# Mutating an antibody against a bacterial four-helix bundle protein

The starting design is an antibody Fv whose heavy and light chains sit against the helices of a bacterial four-helix bundle protein.

Starting design: VH: QVQLQQSGPRLVRPSQTLSLTCAISGDKSDAKFVFRSWIRQSPSRGLEWLGRTLYFKRWRNDYAVSVKSRITVNPDTSRNQFTLQLNSVTPEDTALYYCARGGLSGRFFLTALPYWGQGTLVTVSS VL: QSALTQPASVSGSPGQSITISCTGTSSDVGYLEYVSWYQQHPDKAPKVLLYEINERPSGVSSRFSGSKSGNTASLTISGLQAEDQADYHCSSLLSRMKYVFGGGTKLTVL

Target: MNDLKDRTKKFALDVIRLCAQFPKSPEFQIITRQLMRSATSVAANYRAACRGKSKADFISKLSTVEEEADESLLWLEMLIELSQKAIPELRRLENEAQQLVAIMVSSKKTARGGDKGRP

A model of the two together, with the target as the first chain:
């Protein structure tokens, strides 16, 4: 699970770097601002979940991470649809967001079935 | 120009399902990136966003936490309509219900609801 | 109540300027870049007055302006007129493309 703190941080940073590549028209500006907010929230809330004081707090924070990752996925899908050119990094981050959603679902399932050991 | 016309019953008994329809004219039924929303208004709560549907590759729904367990918003592309279903209503669901629609791309994209229906006052009582 | 807080009422005299605040109460509204304002006269549906803090749709008077500072968005009405007497609602686009409205502000023109 230490890898997930680094992985969610990397996801957020990669999204920020990607967002600079898009046109300044309102469609792209609105979507990229939303995407940056949701992607950075993934990282911040996962870090907060790792510092949770109870099982219920941990599961609640993972639910927030899942929601923000799913929102990031939606914005990435919209950028793919609106972009006139293929951007491999955009498709990589779409897949990463999808994987992060699945990981949060699995992590919540594991947390519900095990003891709370977090600090 | 886009116009929204609401229909549905004005009186619903407690525990039943409130069902309202919003018909859109002057617009494509599967327009992308456009919220199709339901909002209600009461003196005690003001305007309350309930939920919306959005078409992008597929229909996608999101709902206010306060009603999430009871609400469904359904598109009907064949009639360019969308419906609200709110289950297990109580007198606290009495309100003036509005449908609303976001703007197409450009100035209102995703950020505002410039098109509203006329409103339907729904009373929930026995 | 909602995640956006507005004063319940505001009043002013014709010709004056007034300001209505809209303050976010959660992290979801901290970005306030998507705050919109609606004007609602009695028995009418809300009408978009401003969007994205300070953008005016075509047909909206330049007497209406918006700003933000920190976690508070503001609607300013200059040169107050009798027809400005109405309810004013702020809204924000939140995560997962949800909307939230403030509680509303009744403006009385004295």
């Amino acid at each position: 699970m230490n890898d997930l703190k680094d992985r969610t941080k990397k996801f957020a940073l990669d999204v920020i770097r990607l967002c600079a590549q898009f046109p300044k028209s309102p469609e792209f500006q609105i979507i990229t601002r939303q995407l940056m907010r949701s992607a950075t929230s993934v990282a911040a809330n996962y870090r907060a979940a790792c510092r949770g004081k109870s099982k219920a707090d941990f599961i609640s924070k993972l639910s927030t991470v899942e929601e923000e990752a799913d929102e990031s996925l939606l914005w990435l899908e919209m950028l793919i649809e609106l972009s006139q050119k293929a951007i491999p990094e955009l498709r990589r981050l779409e897949n990463e967001a999808q994987q992060l959603v699945a990981i949060m679902v699995s992590s919540k399932k594991t947390a519900r079935g095990g003891d709370k050991g977090r600090p | 120009q886009v116009q929204l016309q609401q229909s549905g019953p004005r009186l619903v008994r407690p525990s039943q399902t409130l069902s309202l329809t919003c018909a859109i004219s002057g617009d494509k039924s599967d327009a992308k990136f456009v919220f199709r929303s339901w909002i209600r208004q009461s003196p005690s709560r003001g305007l309350e966003w309930l939920g919306r549907t959005l078409y992008f590759k597929r229909w996608r729904n999101d709902y206010a936490v306060s009603v999430k367990s009871r609400i469904t918003v359904n598109p009907d592309t064949s009639r360019n309509q969308f419906t609200l279903q709110l289950n297990s209503v109580t007198p606290e669901d009495t309100a003036l219900y509005y449908c609303a629609r976001g703007g197409l791309s450009g100035r209102f994209f995703l950020t505002a609801l410039p098109y509203w229906g006329q409103g339907t006052l729904v009373t929930v009582s026995s | 109540q909602s995640a956006l807080t507005q004063p319940a009422s505001v009043s002013g005299s014709p010709g004056q300027s007034i300001t209505i605040s809209c303050t976010g109460t959660s992290s979801d509204v901290g970005y306030l870049e998507y705050v919109s304002w609606y004007q609602q006269h009695p028995d009418k549906a809300p009408k978009v007055l401003l969007y994205e803090i300070n953008e005016r749709p075509s047909g909206v008077s330049s007497r209406f302006s918006g700003s933000k500072s920190g976690n508070t968005a503001s609607l300013t009405i200059s040169g107050l007129q009798a027809e400005d007497q109405a309810d004013y609602h702020c809204s924000s686009l939140l995560s997962r493309m949800k909307y939230v409205f403030g509680g509303g502000t009744k403006l009385t023109v004295l």

Binder residues are marked heavy or light, and all others belong to the target. Numbering is sequential along each chain, without an antibody scheme.

Heavy F33 and F56 gather around target M78, while heavy F109 and L110, in CDR-H3, cover I30. Light Y34 rests against I30 and R33, and light M97 against W75. Salt bridges join heavy R60 to E77 and light R96 to D70.

All structures and binding effects here are computed predictions, not laboratory measurements. Each mutant is built on the baseline, the best design so far, and replaces it only by faring better.

## 1. Light Y34->R

How does light Y34->R alter the way the binder recognises the target? Predicted recognition is about the same. In CDR-L1, tyrosine lies against I30 and R33, whereas arginine keeps only I30. Contacts shift elsewhere too, including a new salt bridge from heavy K57 to E77, so gains may offset losses.

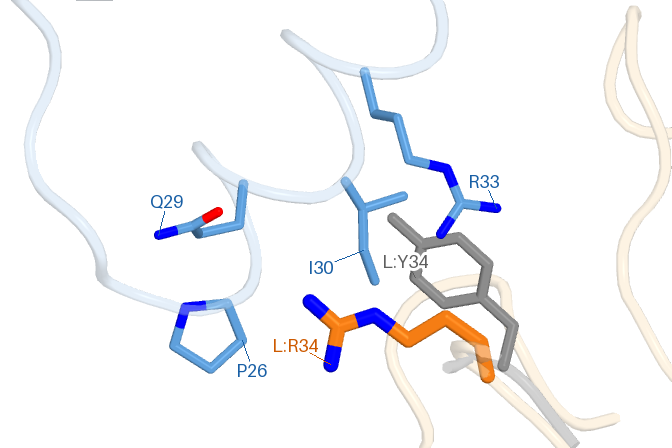
Light Y34->R near target P26, Q29, I30 and R33, with the old binder laid onto the new pose (old side chain gray, new orange, target blue). Each close-up shows one of several predicted models, with close polar atoms joined by dashes; the text follows the consensus of the predictions, so the two can differ.

## 2. Light L93->V

Would light L93->V hurt how this binder sticks to the target? No, it is predicted to help. Both side chains only graze Q34, but their CDR-L3 neighbours, light L94 and R96, gain backbone hydrogen bonds to it. The smaller valine may let the loop settle against the helix, although heavy F33 and F56 lose some packing. This mutant becomes the baseline.

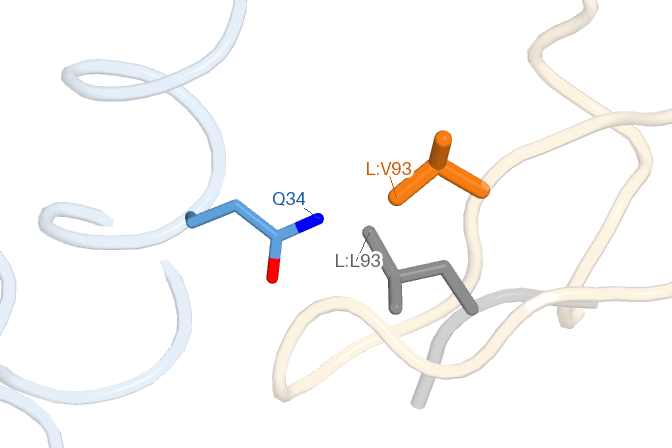
Light L93->V beside target Q34.

## 3. Light E33->D/S95->A

Would light E33->D/S95->A make the binder better? Probably not; it looks unchanged. The shorter acid in CDR-L1 still forms a salt bridge with R33, and alanine in CDR-L3 leans on R37 as serine does. Neither mutation is carried forward from this mutant.

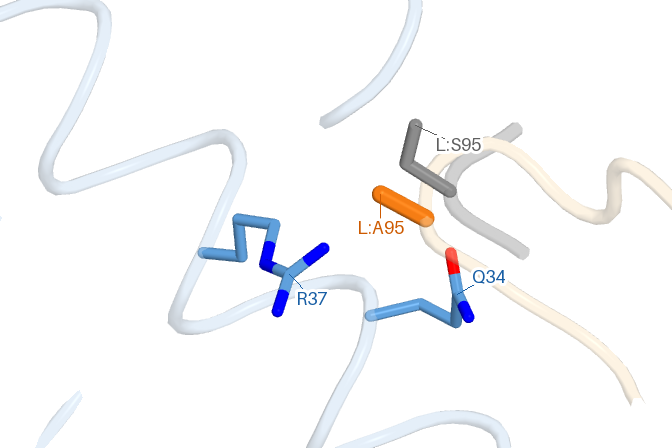
Light S95->A with target Q34 and R37.

## 4. Heavy K32->R

How does heavy K32->R fare against the target compared with the baseline? It is predicted to fare worse. Lysine in CDR-H1 lies along E81, which arginine hardly reaches, and light L94 loses its backbone hydrogen bond to Q34. Some contacts form elsewhere, but keeping the charge seems insufficient when the shape changes.

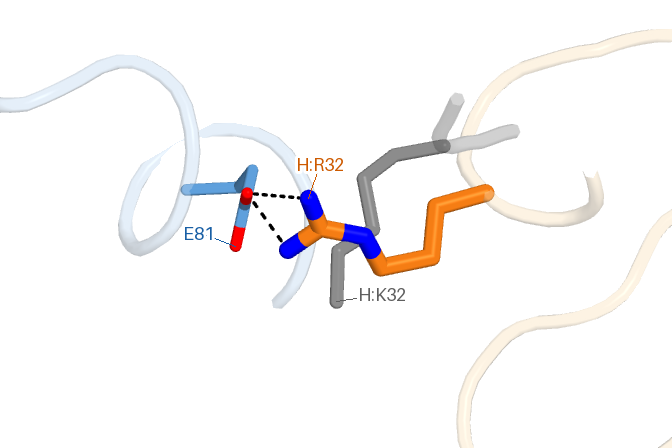
Heavy K32->R beside target E81.

## 5. Light R96->W

What does light R96->W do to recognition of the target? Predicted recognition becomes far worse. Although close to the like-charged R37, this CDR-L3 arginine makes salt bridges with E67, E68 and E71, plus backbone hydrogen bonds to Q34 and E71. The tryptophan mutant cannot be placed reliably, so its contacts are unknown. A bulky, neutral ring plausibly suits this acidic patch poorly.

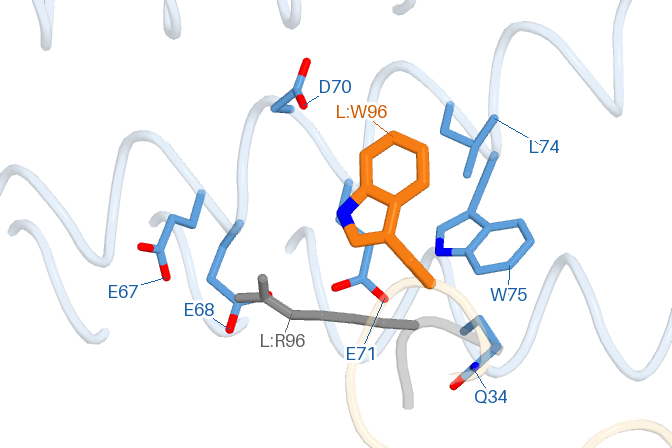
Light R96->W with target Q34, E67, E68, D70, E71, L74 and W75.

## 6. Light R96->H

Would light R96->H weaken the binder's hold? Yes, it is predicted to hurt. Histidine stays against E71, keeps the backbone hydrogen bond there and hydrogen-bonds to E68. However, arginine's salt bridges and its backbone bond to Q34 disappear. A shorter, mostly uncharged side chain appears to be only a partial substitute.

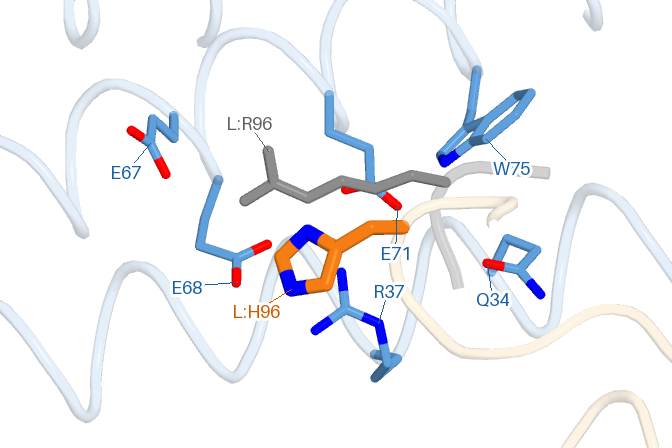
Light R96->H among target Q34, R37, E67, E68, E71 and W75.

## 7. Heavy F33->E

Would heavy F33->E improve the binder? Probably not; it looks worse. This CDR-H1 phenylalanine covers L74, M78 and E81. Glutamate gives up that packing and brings a negative charge close to E81, so lost hydrophobic contact and repulsion may both contribute.

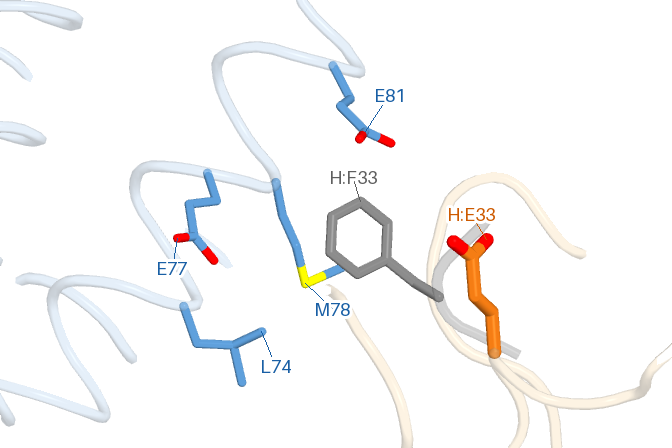
Heavy F33->E facing target L74, E77, M78 and E81.

## 8. Light E33->D/R96->K

How does light E33->D/R96->K compare with the baseline? It is expected to fare about equally. Aspartate preserves the salt bridge to R33. Lysine still touches E71 but lacks arginine's salt bridges and backbone hydrogen bonds. Among other shifts, heavy F56 gains M78 and E81, and heavy G106 makes a backbone hydrogen bond to E27, which may compensate. The baseline stays.

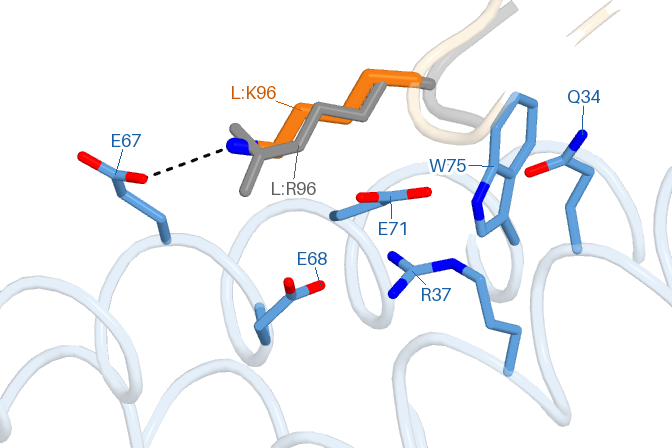
Light R96->K among target Q34, R37, E67, E68, E71 and W75.

## 9. Heavy F33->H

How does heavy F33->H change recognition? It worsens in the prediction. Histidine makes a hydrogen bond to E81 but loses phenylalanine's packing against L74, M78 and E81. Together with the glutamate result, this suggests that the site values a nonpolar surface over a polar bond.

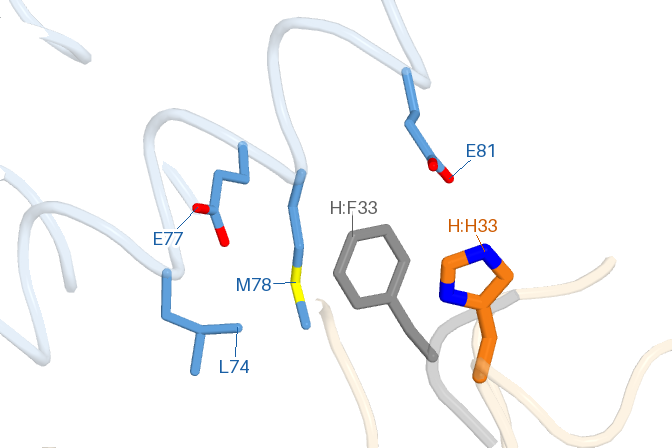
Heavy F33->H facing target L74, E77, M78 and E81.

## 10. Light Y34->F/M97->L

Would light Y34->F/M97->L hurt binding? No, it is expected to help. Without the hydroxyl, the CDR-L1 ring keeps I30 and adds Q29. Leucine in CDR-L3 takes over methionine's contacts with I30, Q34 and W75. Heavy F109 also reaches L82, though heavy K57 loses its salt bridges. Better nonpolar fit is plausible, but neither mutation can be credited alone. Both enter the baseline.

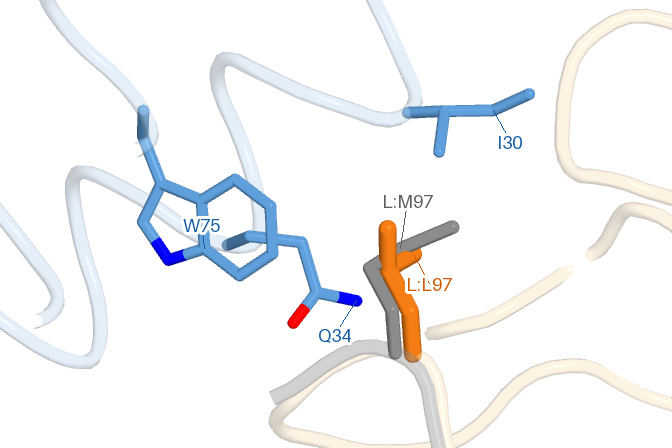
Light M97->L against target I30, Q34 and W75.

## 11. Light L32->Y

Would light L32->Y make a better binder? Probably not; the prediction is worse. Neither residue at this CDR-L1 position touches the target consistently. Heavy F109 loses L82, while heavy R60 gains a salt bridge to E77 and light Y31 meets R37. These contacts do not clearly explain the decline.

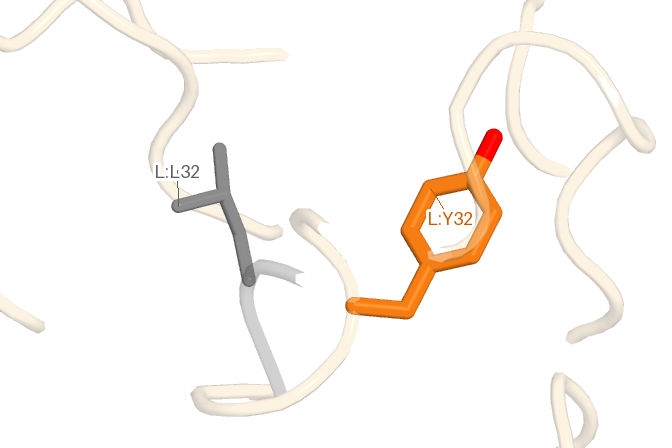
Light L32->Y, with the old binder laid onto the new pose and no target residue near enough to draw.

## 12. Light S95->F/R96->A

How does light S95->F/R96->A fare next to the baseline? It is computed to fare worse. Phenylalanine rests on R37 as serine does. Alanine keeps the backbone hydrogen bond to Q34 but loses both the packing and the salt bridge with E71. That loss is a likely cause, though the phenylalanine may share the blame.

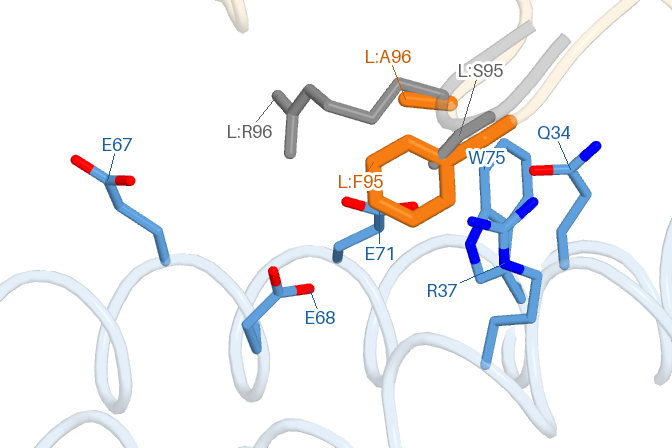
Light S95->F/R96->A with target Q34, R37, E67, E68, E71 and W75.

## 13. Light E52->L/R96->F

How does light E52->L/R96->F affect recognition? Modelled recognition worsens. Leucine in CDR-L2 keeps glutamate's contact with P26. Phenylalanine lies against E71, L74 and W75, with a backbone hydrogen bond to E71 in place of Q34, but it cannot form a salt bridge. Light L97 also loses Q34. Extra packing seems not to replace these interactions, although the paired mutations leave the cause uncertain.

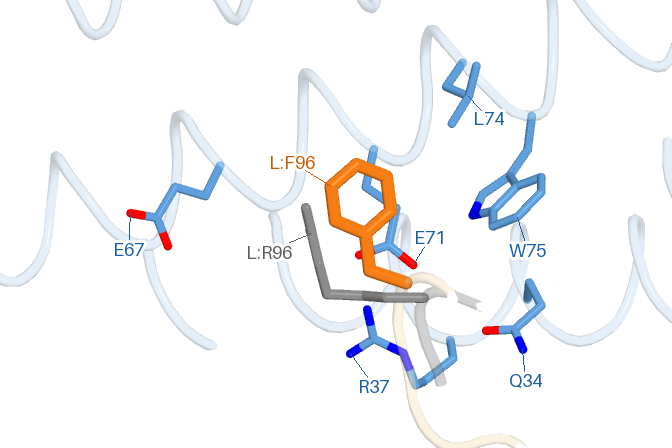
Light R96->F among target Q34, R37, E67, E71, L74 and W75.

## 14. Light E52->W

Would light E52->W loosen the binder's grip? No, it is predicted to help. Glutamate touches only P26, whereas tryptophan spans P26 and Q29. Its broad ring probably covers the start of this helix more fully, outweighing the contact that heavy F109 loses with L82. The mutation joins the baseline.

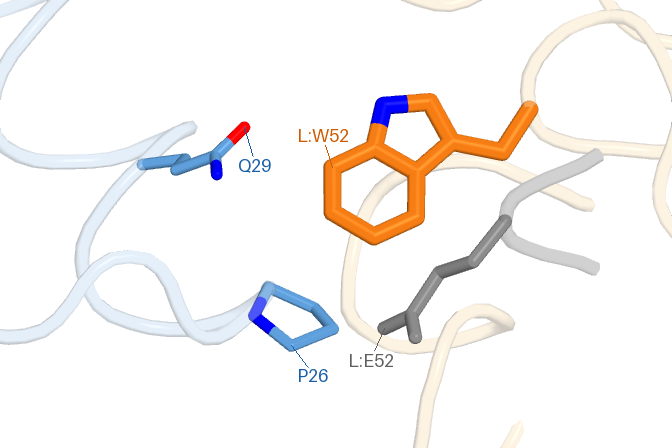
Light E52->W beside target P26 and Q29.

## 15. Light Y31->D/S95->A

Would light Y31->D/S95->A make the binder better? Probably, yes. The CDR-L1 tyrosine has no lasting target contact, while aspartate forms a salt bridge with R33. Alanine stays against R37 without serine's hydrogen bond. Heavy L104 also gains I31, and heavy F109 gains P26. The new charge pair is an appealing explanation, but neither mutation is tested alone. Both are carried forward.

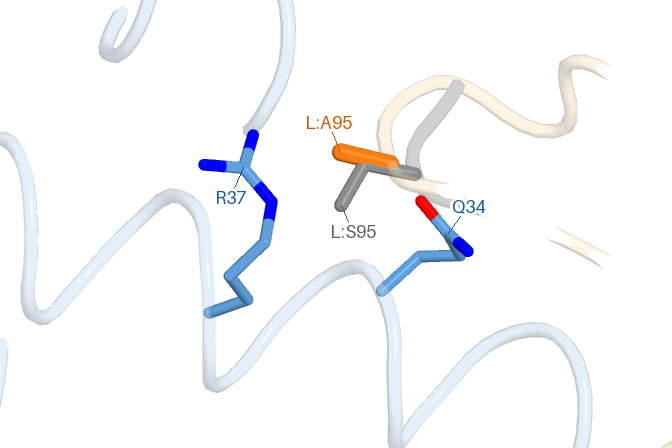
Light S95->A with target Q34 and R37.

## 16. Heavy G106->P

How does heavy G106->P measure up to the baseline? It is predicted to fare worse. This CDR-H3 glycine makes no consistent contact, while proline touches E27 and L82. Elsewhere, heavy F56 and R60 gain packing, but heavy F33 loses L74 and E77, and heavy F35 loses M78. Proline restricts the backbone and may shift how the heavy loops sit.

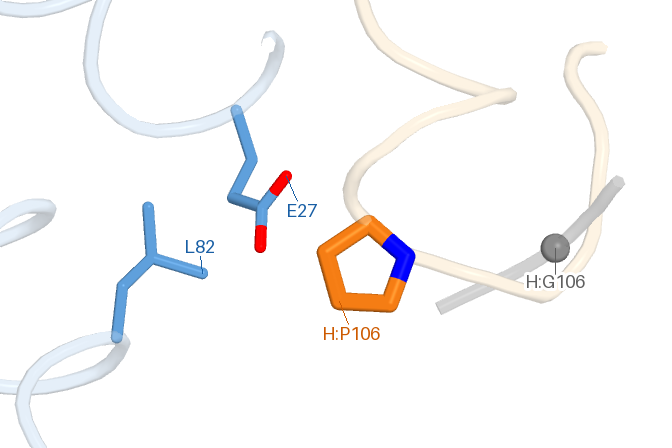
Heavy G106->P near target E27 and L82, with the old binder laid onto the new pose.

## 17. Light L94->I/R96->K

How does light L94->I/R96->K alter recognition? It is expected to worsen. Both CDR-L3 positions retain their backbone hydrogen bonds to Q34, but lysine touches E71 without a salt bridge. Heavy F33 loses L74 and E77, and heavy F35 loses M78, while heavy F56 and R60 gain contacts. Since lysine is tolerated in mutant 8, the isoleucine or the changed baseline may matter too.

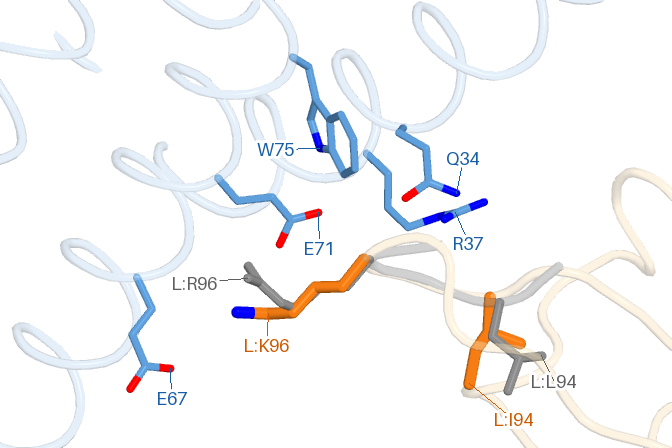
Light L94->I/R96->K with target Q34, R37, E67, E71 and W75.

## The resulting design

The overall best is mutant 15, carrying light Y31->D/Y34->F/E52->W/L93->V/S95->A/M97->L and the original heavy chain. It is predicted to be far better than the start, and its interface is modelled with confidence.

Final design: VH: QVQLQQSGPRLVRPSQTLSLTCAISGDKSDAKFVFRSWIRQSPSRGLEWLGRTLYFKRWRNDYAVSVKSRITVNPDTSRNQFTLQLNSVTPEDTALYYCARGGLSGRFFLTALPYWGQGTLVTVSS VL: QSALTQPASVSGSPGQSITISCTGTSSDVGDLEFVSWYQQHPDKAPKVLLYWINERPSGVSSRFSGSKSGNTASLTISGLQAEDQADYHCSSVLARLKYVFGGGTKLTVL

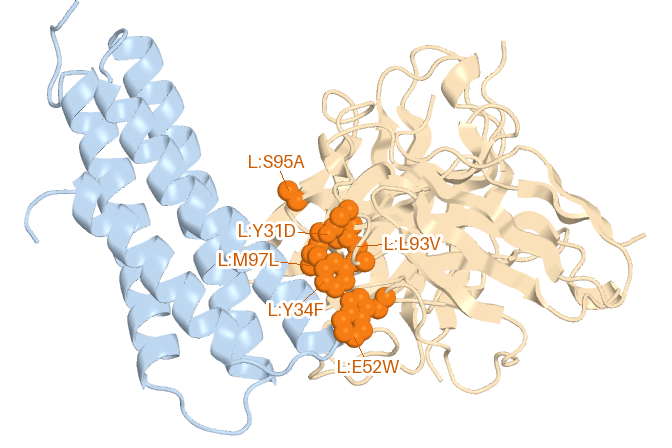
The whole final complex, with the target pale blue, the binder pale orange and side chains that differ from the start as orange spheres.

## What this target wants from a binder

The predictions favor nonpolar cover over two areas. Around target L74, M78 and L82, heavy F33, F35, L54, F56 and L104 supply rings and aliphatic side chains. Around target P26, Q29 and I30, light F34 and W52 and heavy F109 supply aromatic surfaces, with light L97 reaching from I30 to W75.

They also favor complementary charges. Light D31 and E33 face target R33, heavy K32 pairs with E81, and heavy R58 and R60 pair with D70. Arginine is the preferred residue at light 96, opposite E71, with lysine breaking even in only one of its two pairings. A compact valine at light 93 accompanies the CDR-L3 backbone hydrogen bonds to Q34.

The predictions argue against neutral replacements at light 96, especially tryptophan, and against polar residues at heavy 33. Arginine at heavy 32, tyrosine at light 32 and proline at heavy 106 also fare worse, so even a conservative swap or a position without direct contact should be judged across the whole interface.